# Designing a nanobody against a Flavobacteriaceae four helix bundle protein

The target, a four helix bundle protein from Flavobacteriaceae: MTSAELEYRLIDFAVGCIKLTKTVVKSFAAEHMSGQLIRSSTSSALNYSESIGASSYRDYINKMQICLKELRESKTNLIIQSKSDFYEDNKATEYLIEEANELVKIFSKSIATSKQNNKKI

The starting nanobody binder, numbered sequentially along its chain: EVQLVESGGGLVQPGGSLRLSCAASGSIRIILFMAWYRQAPGKGRELVAGIFPSGLEAYADSVKGRFTISRDNAKNTLYLQMNSLRPEDTAVYYCAFRILTPGEILSSYYWGQGTLVTVSS

Backbone model:
């Protein structure tokens, strides 16, 4: 998977999260959790885009670790929303939870691989 | 068992059109990405066009404005409308779906066997 392909997956994930929040059953909790989800999901995509142009290994790793943190937050938020009956239909939350889970694993592995390769240099 | 079946390849003159189809069958829980790849002789496999669950579309620069990806989610079917075909579009075209099957923790890519598109006078 190329960096461009991963960037598109993160953009799709963020777009999916934004679209999801338009269908939420209104409540204080739903509005609060939706706002947090938009922030975390968009932040993961934006930080990954910045990592592509990173000026150093340290800057790259920092950006990637932020992506991972935001993806974990997004995944947990989606699970909370799903279990709290925010939506009449959970199909959209199901796909987003599964994609978030895979993205977390990709970033975890990518960070570990980058650290191993840096030791060899 | 997930199977992808492609159709619509063939021989066409420059400037001509073809429409590729790809139907997925089998045990499918979630489709996370649908795409067309191509491989020209002596080259690596490259993304031509993809469509994400959110509806976000991605195109290779070389086909932008000439090719249109589309889907029928009810039939798990992906299409590629190829217009203004050029000799450099000659390749084996593969459909690929990223699918989460029942009982699996992670999605996998499933590939069709490929359909040959030849553009020559």
């Amino acid at each position: 998977m190329t960096s461009a392909e991963l960037e598109y997956r993160l953009i799709d994930f963020a777009v999916g999260c934004i679209k999801l929040t338009k269908t939420v059953v209104k409540s204080f909790a739903a509005e609060h959790m939706s706002g947090q989800l938009i922030r975390s999901s968009t932040s993961s995509a934006l930080n990954y885009s910045e990592s592509i142009g990173a000026s150093s290994y340290r800057d790259y790793i920092n950006k990637m670790q932020i992506c991972l943190k935001e993806l974990r937050e997004s995944k947990t938020n989606l699970i909370i929303q799903s279990k709290s009956d925010f939506y009449e239909d959970n199909k959209a939350t199901e796909y987003l939870i599964e994609e978030a889970n895979e993205l977390v694993k990709i970033f975890s592995k990518s960070i570990a691989t980058s650290k191993q390769n840096n030791k060899k240099i | 068992e997930v199977q992808l079946v492609e159709s619509g390849g063939g021989l066409v003159q420059p400037g001509g059109s073809l429409r590729l189809s790809c139907a997925a069958s089998g045990s499918i829980r979630i489709i996370l990405f649908m795409a067309w790849y191509r491989q020209a002789p002596g080259k690596g496999r490259e993304l031509v066009a993809g469509i994400f669950p959110s509806g976000l579309e991605a195109y290779a620069d070389s086909v932008k404005g000439r090719f249109t990806i589309s889907r029928d989610n009810a039939k798990n079917t992906l299409y590629l409308q190829m217009n203004s075909l050029r000799p450099e579009d000659t390749a084996v075209y593969y459909c690929a779906f990223r699918i989460l099957t029942p009982g699996e923790i992670l999605s996998s890519y499933y590939w069709g066997q490929g359909t040959l598109v030849t553009v020559s006078s």

All structures and effects of sequence changes here are inferred from computed predictions, not measured.

## L to V at position 56, A to F at 58, L to F at 106

Problem: Is this candidate predicted to bind more or less avidly than the starting binder?

Solution: More avidly, so it becomes the working design. In the binder's CDR2, V56 keeps contact with target Y8, I11 and D12, adding V15 and a backbone hydrogen bond to D12. F58 reaches target A4 as well as Y8. In CDR3, F106 lies against target E102 and K105, as L106 does. A closer CDR2 fit may explain the gain, though no single change can be credited.

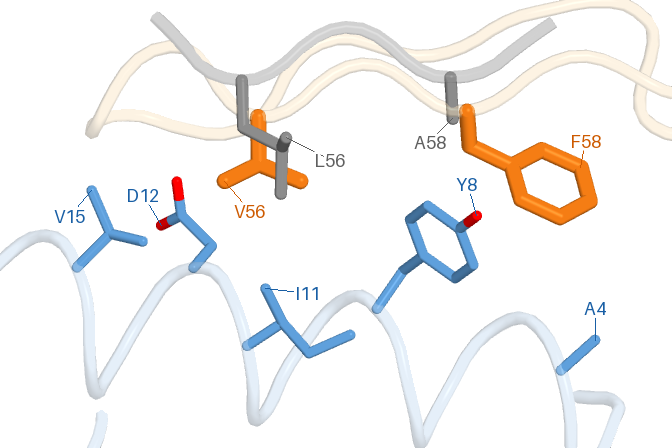
L to V at 56 and A to F at 58 beside target A4, Y8, I11, D12 and V15, with old side chains gray, new ones orange and target residues blue. The close-ups each come from a single predicted structure, whose polar contacts are dashed; some don't hold up in repeat predictions, and the text doesn't count them.

## R to L at position 29, I to L at 30, P to S at 53

Problem: Should I expect these changes to leave binding intact, or alter it?

Solution: Alter it, much for the worse, with no reliable complex predicted. In the working design, CDR1's R29 forms salt bridges with target E94 and E98, while binder I30 and P53 touch target Y95. Lost charge pairing or the loss of proline's rigidity could be responsible.

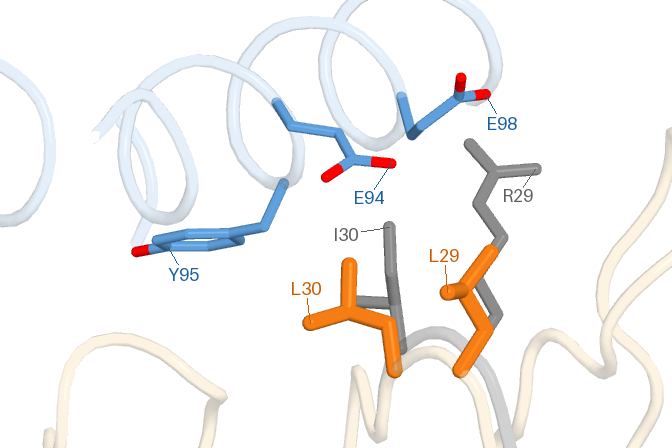
R to L at 29 and I to L at 30, overlaid on the earlier pose near target E94, Y95 and E98.

## R to L at position 29, F to D at 52, G to E at 55

Problem: In which direction do these changes push predicted binding?

Solution: Sharply downward, leaving the pose uncertain. Binder F52 normally covers target Y8, R9 and D12, and G55 grazes D12. Two new acids near D12 may be repelled, but the ring and R29's charge disappear too.

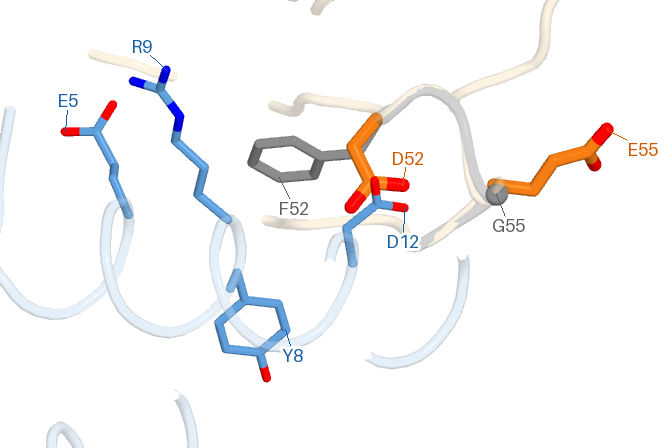
F to D at 52 and G to E at 55, overlaid on the earlier pose near target Y8, R9 and D12.

## R to K at position 98

Problem: Does this candidate bind more or less avidly than the working design in the prediction?

Solution: Far less avidly, with no dependable pose. CDR3's R98 forms salt bridges with target E99 and E102, despite the like charge of target R9 nearby. Lysine keeps the charge, so arginine's reach or its broad hydrogen-bonding tip probably matters.

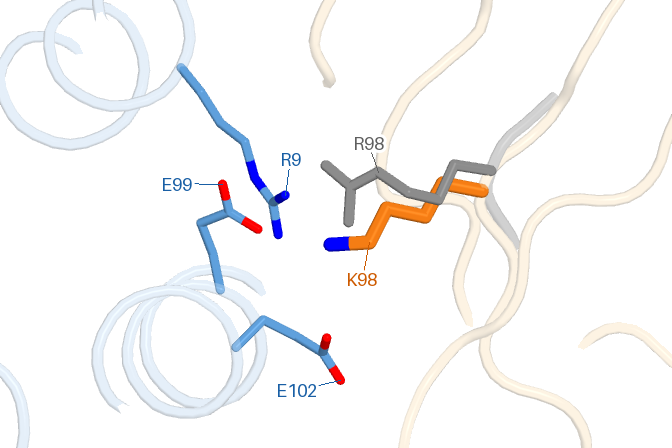
R to K at 98 near target R9, E99 and E102.

## V to A at position 56, I to L at 105

Problem: Should I expect binding to survive this pair unchanged?

Solution: No, predicted binding falls steeply and the binder cannot be placed with confidence. Binder I105 only brushes target E98, whereas V56 meets target Y8, I11, D12 and V15. Alanine may underfill that patch, though the pair is not separated.

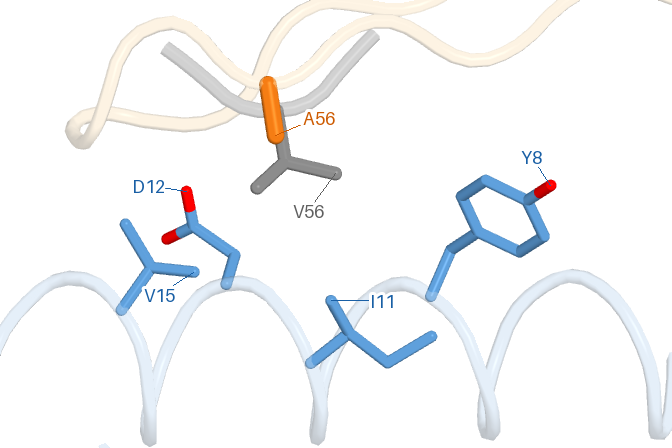
V to A at 56, overlaid on the earlier pose near target Y8, I11, D12 and V15.

## E to Y at position 57, L to R at 100

Problem: Which way do these changes move predicted binding?

Solution: Upward, and both enter the working design. Binder position 57 skims target Y8 before and after. CDR3's R100 keeps leucine's contact with target E98 and adds salt bridges to E98 and E102, a plausible benefit on this acidic helix. Binder F33 and Y37 gain contacts with target E5, while R29 and R98 lose their bridges to target E94 and E102, respectively.

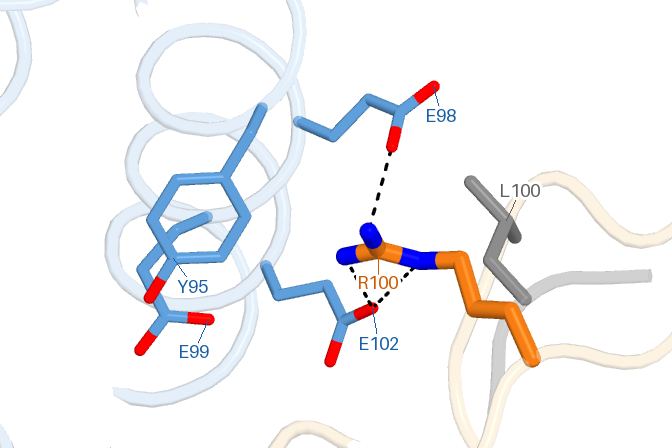
L to R at 100 near target Y95, E98, E99 and E102.

## S to L at position 54

Problem: Is this candidate expected to bind more or less avidly than the working design?

Solution: Less avidly. CDR2's S54 hydrogen bonds to the target's D12 side chain and to its backbone at D12 and G16. Leucine keeps the bonds from its own backbone and reaches target Y95, but has no hydroxyl to supply the rest. The site appears to suit a small polar residue.

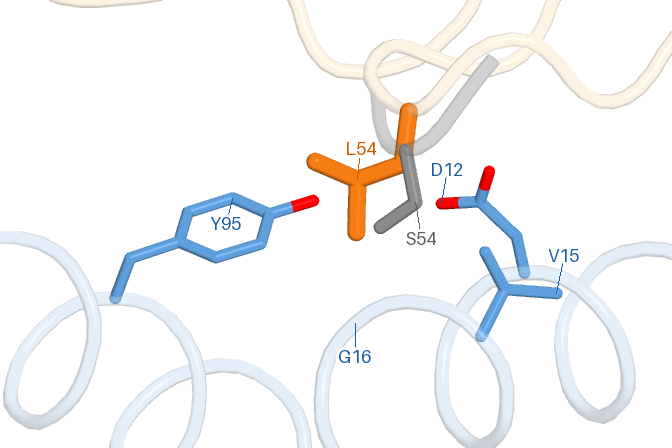
S to L at 54 near target D12, V15, G16 and Y95.

## F to K at position 33, V to H at 56, F to R at 106

Problem: Should I expect these changes to preserve binding, or shift it?

Solution: Shift it, far for the worse, and no trustworthy pose is predicted. Binder F33 normally rests on target E5, V56 on the patch around I11, and F106 on E102 and K105. Making all three polar probably sacrifices packing that opposite charges cannot replace.

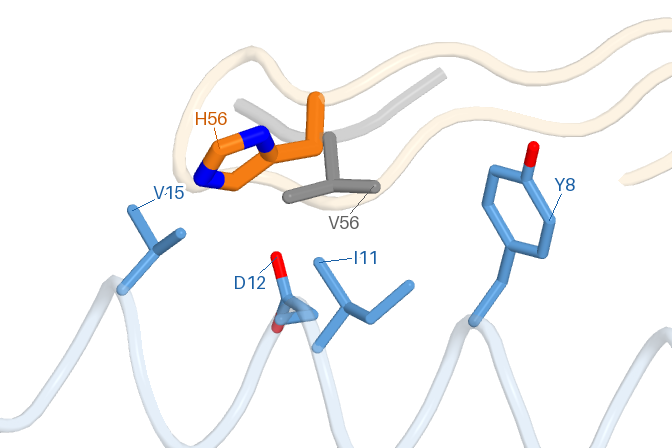
V to H at 56, overlaid on the earlier pose near target Y8, I11, D12 and V15.

## F to M at position 52, R to K at 98

Problem: In which direction does this pair push computed binding?

Solution: Steeply downward, without a settled pose. The binder loses F52's ring over target Y8, R9 and D12, and the arginine that pairs with target E99. Lysine at 98 is already very costly alone, so methionine's effect remains unknown.

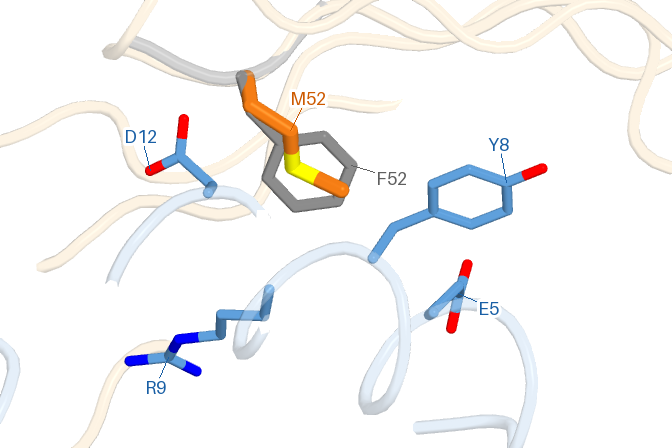
F to M at 52 near target E5, Y8, R9 and D12.

## F to Y at position 33, V to Y at 56, F to Y at 106

Problem: Is this candidate predicted to bind more or less avidly than the working design?

Solution: Much less avidly. Binder Y33 hydrogen bonds to target E5, and Y106 keeps phenylalanine's contacts. However, Y56 loses target D12 and V15, and neighboring S54 loses hydrogen bonds to D12. The bulky ring at 56 may displace CDR2, though it is not tested alone.

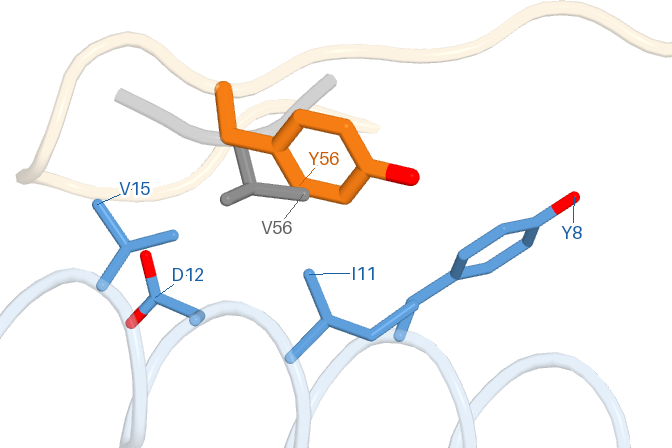
V to Y at 56 near target Y8, I11, D12 and V15.

## G to A at position 55

Problem: Should I expect this change to leave binding intact, or alter it?

Solution: Leave it essentially intact, by prediction, and the working design keeps glycine. Binder G55 grazes target D12, and alanine also grazes K19. The extra methyl seems to fit without contributing much.

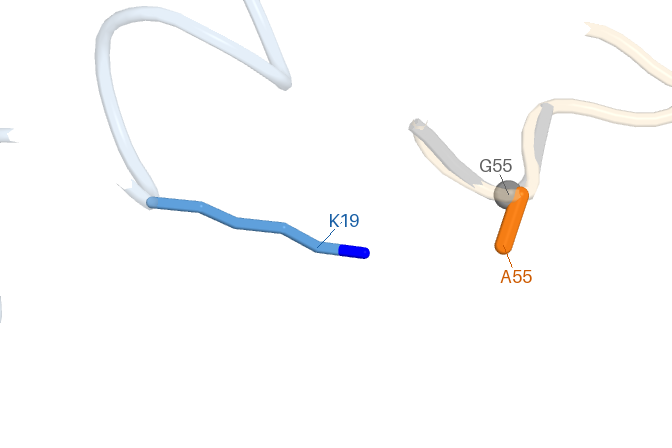
G to A at 55 near target K19.

## I to M at position 30

Problem: Where does this change push predicted binding?

Solution: Nowhere; it stays about level, and isoleucine remains. Binder I30 by now only brushes target Y95. The longer, flexible methionine settles against that ring, but the added contact brings no clear benefit.

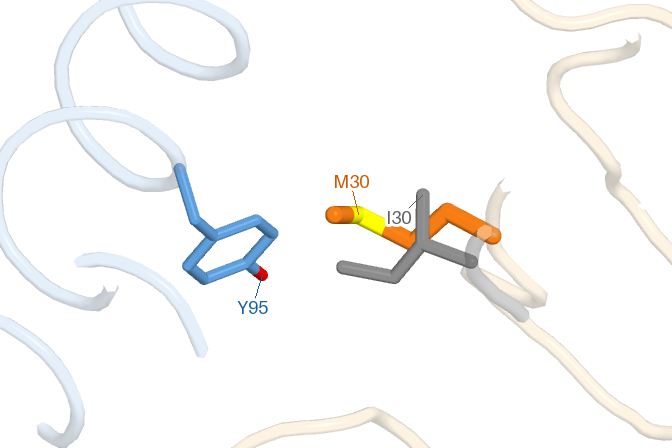
I to M at 30 near target Y95.

## V to H at position 56, R to W at 98

Problem: Does the prediction have this candidate binding more or less avidly than the working design?

Solution: Far less avidly, with no credible pose. Histidine brings a polar ring to the largely nonpolar patch around target I11 and V15, and tryptophan cannot replace binder R98's salt bridge to target E99. Either could account for the drop.

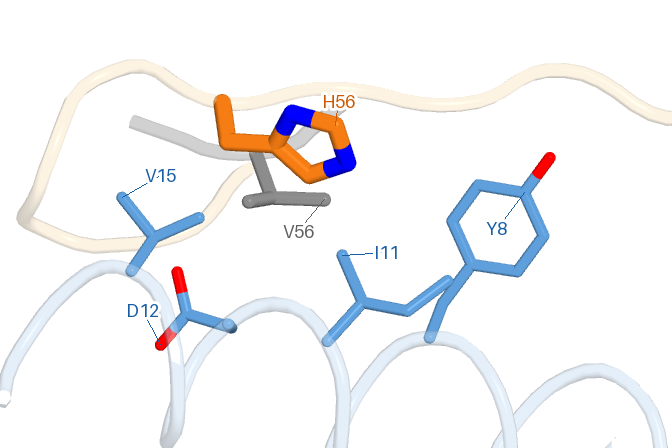
V to H at 56, overlaid on the earlier pose near target Y8, I11, D12 and V15.

## R to L at position 100

Problem: Should I expect binding to stay as it is after this reversion?

Solution: No, it is predicted to weaken greatly. Binder L100 still touches target E98 but forms no salt bridges to E98 or E102, and R98 regaining its bridge to E102 does not compensate. Because Y57 stays, this candidate isolates the value of arginine at 100.

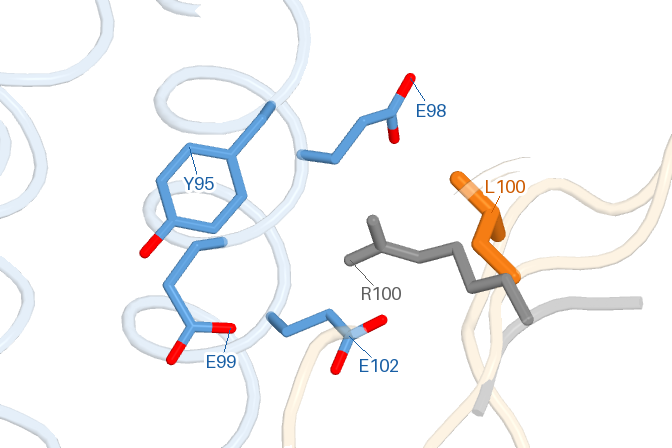
R to L at 100 near target Y95, E98, E99 and E102.

## L to A at position 32

Problem: In which direction does this change push modelled binding?

Solution: Upward, and A32 joins the working design. CDR1's L32 presses against target Y95, which alanine hardly reaches, while binder R100 gains a salt bridge to target E99. Removing bulk may let CDR3 sit better against the acidic helix.

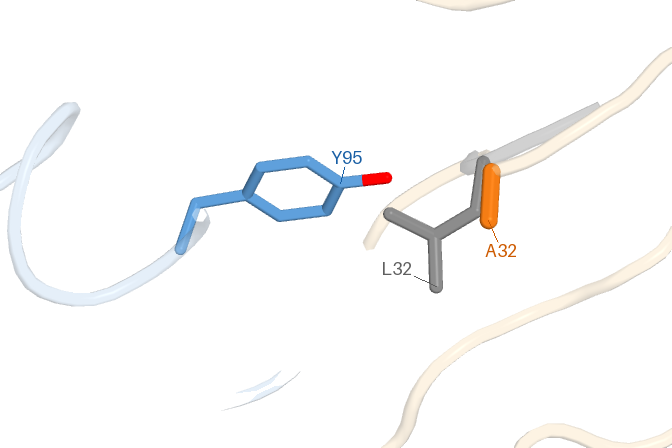
L to A at 32 near target Y95.

## Y to S at position 109

Problem: Is this candidate expected to bind more or less avidly than the working design?

Solution: Less avidly. CDR3's Y109 hydrogen bonds to target E5, whereas serine makes no lasting target contact. Both carry a hydroxyl, but serine is probably too short to deliver it.

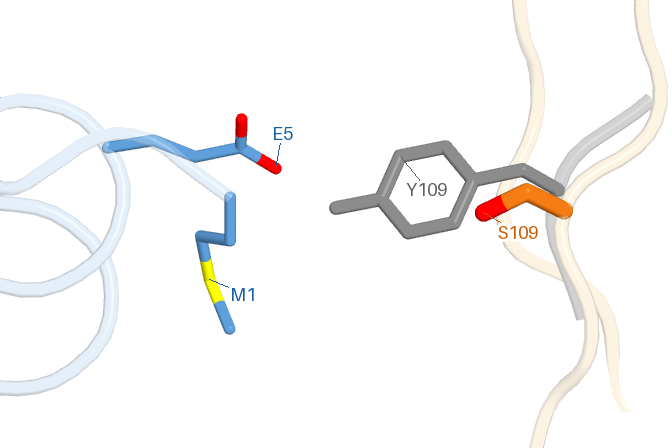
Y to S at 109 near target M1 and E5.

## F to E at position 52, Y to F at 57

Problem: Should I expect this pair to leave binding intact, or change it?

Solution: Change it, much for the worse, with the predicted pose left in doubt. Binder Y57 hardly meets target Y8, so position 52 is the likelier cause. Glutamate there replaces a packing ring with negative charge beside target D12.

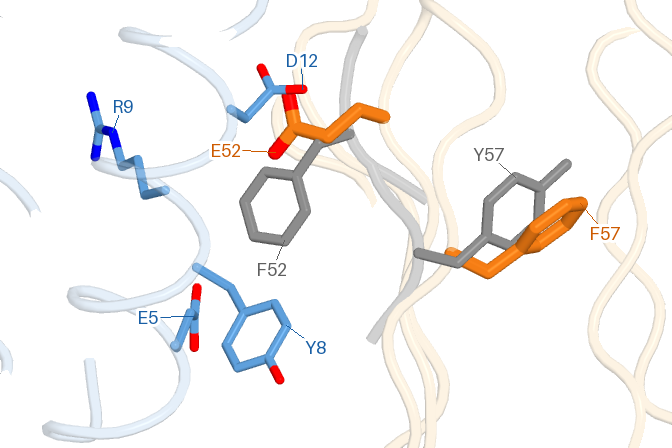
F to E at 52 and Y to F at 57, overlaid on the earlier pose near target Y8, R9 and D12.

## V to L at position 56, F to L at 106

Problem: Which way do these reversions move predicted binding?

Solution: Downward. Binder L56 picks up target Y8 but loses V15, and L106 loses target K105. Binder S54 also gives up its bonds to the target backbone at D12 and G16. Valine may let CDR2 sit closer, though the effects of the two changes cannot be separated.

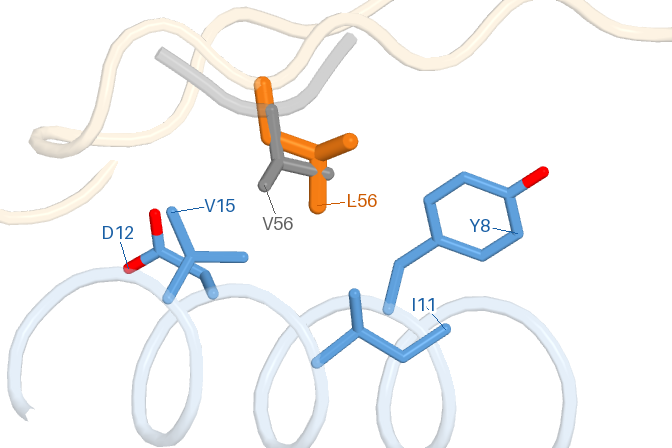
V to L at 56 near target Y8, I11, D12 and V15.

## What the target wants from a binder

The best design carries A32, V56, Y57, F58, R100 and F106. It is predicted to bind far better than the start, with a confidently modelled interface.

Its sequence: EVQLVESGGGLVQPGGSLRLSCAASGSIRIIAFMAWYRQAPGKGRELVAGIFPSGVYFYADSVKGRFTISRDNAKNTLYLQMNSLRPEDTAVYYCAFRIRTPGEIFSSYYWGQGTLVTVSS

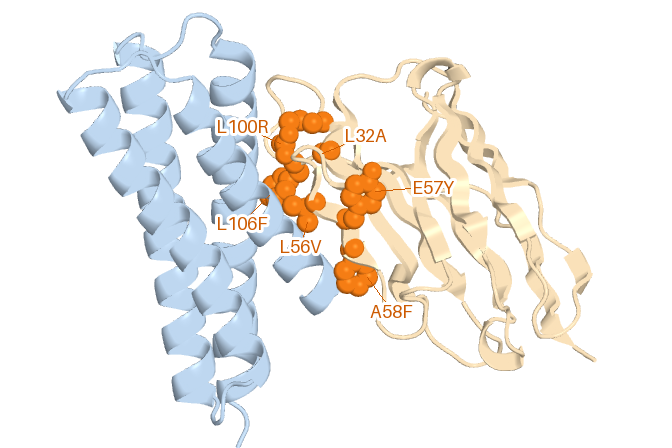
The final complex, with the target pale blue, the binder pale orange and side chains that differ from the start as orange spheres.

Along the target helix from A4 to K19, the predictions favor a close-fitting CDR2: a small hydrogen-bonding serine at 54, compact valine at 56, and phenylalanines at 52 and 58 against target Y8. Only serine's role among these is tested alone. Target E5 takes hydrogen bonds from binder Y37 and Y109, and the long side chain at 109 is preferred to serine.

On the acidic helix, they favor binder R100 against target E98, E99 and E102, with F106 lying over E102 and K105. Arginine is also preferred to lysine at binder position 98, although its salt bridges are absent from the final model. Near target Y95, small alanine is favored over leucine at binder position 32, while added contact from position 30 makes little difference.

The predictions argue against lysine at 98, leucine at 54 or 100, and serine at 109. Less certainly, because these come with other changes, they discourage acids near target D12 and anything smaller or bulkier than valine at binder position 56.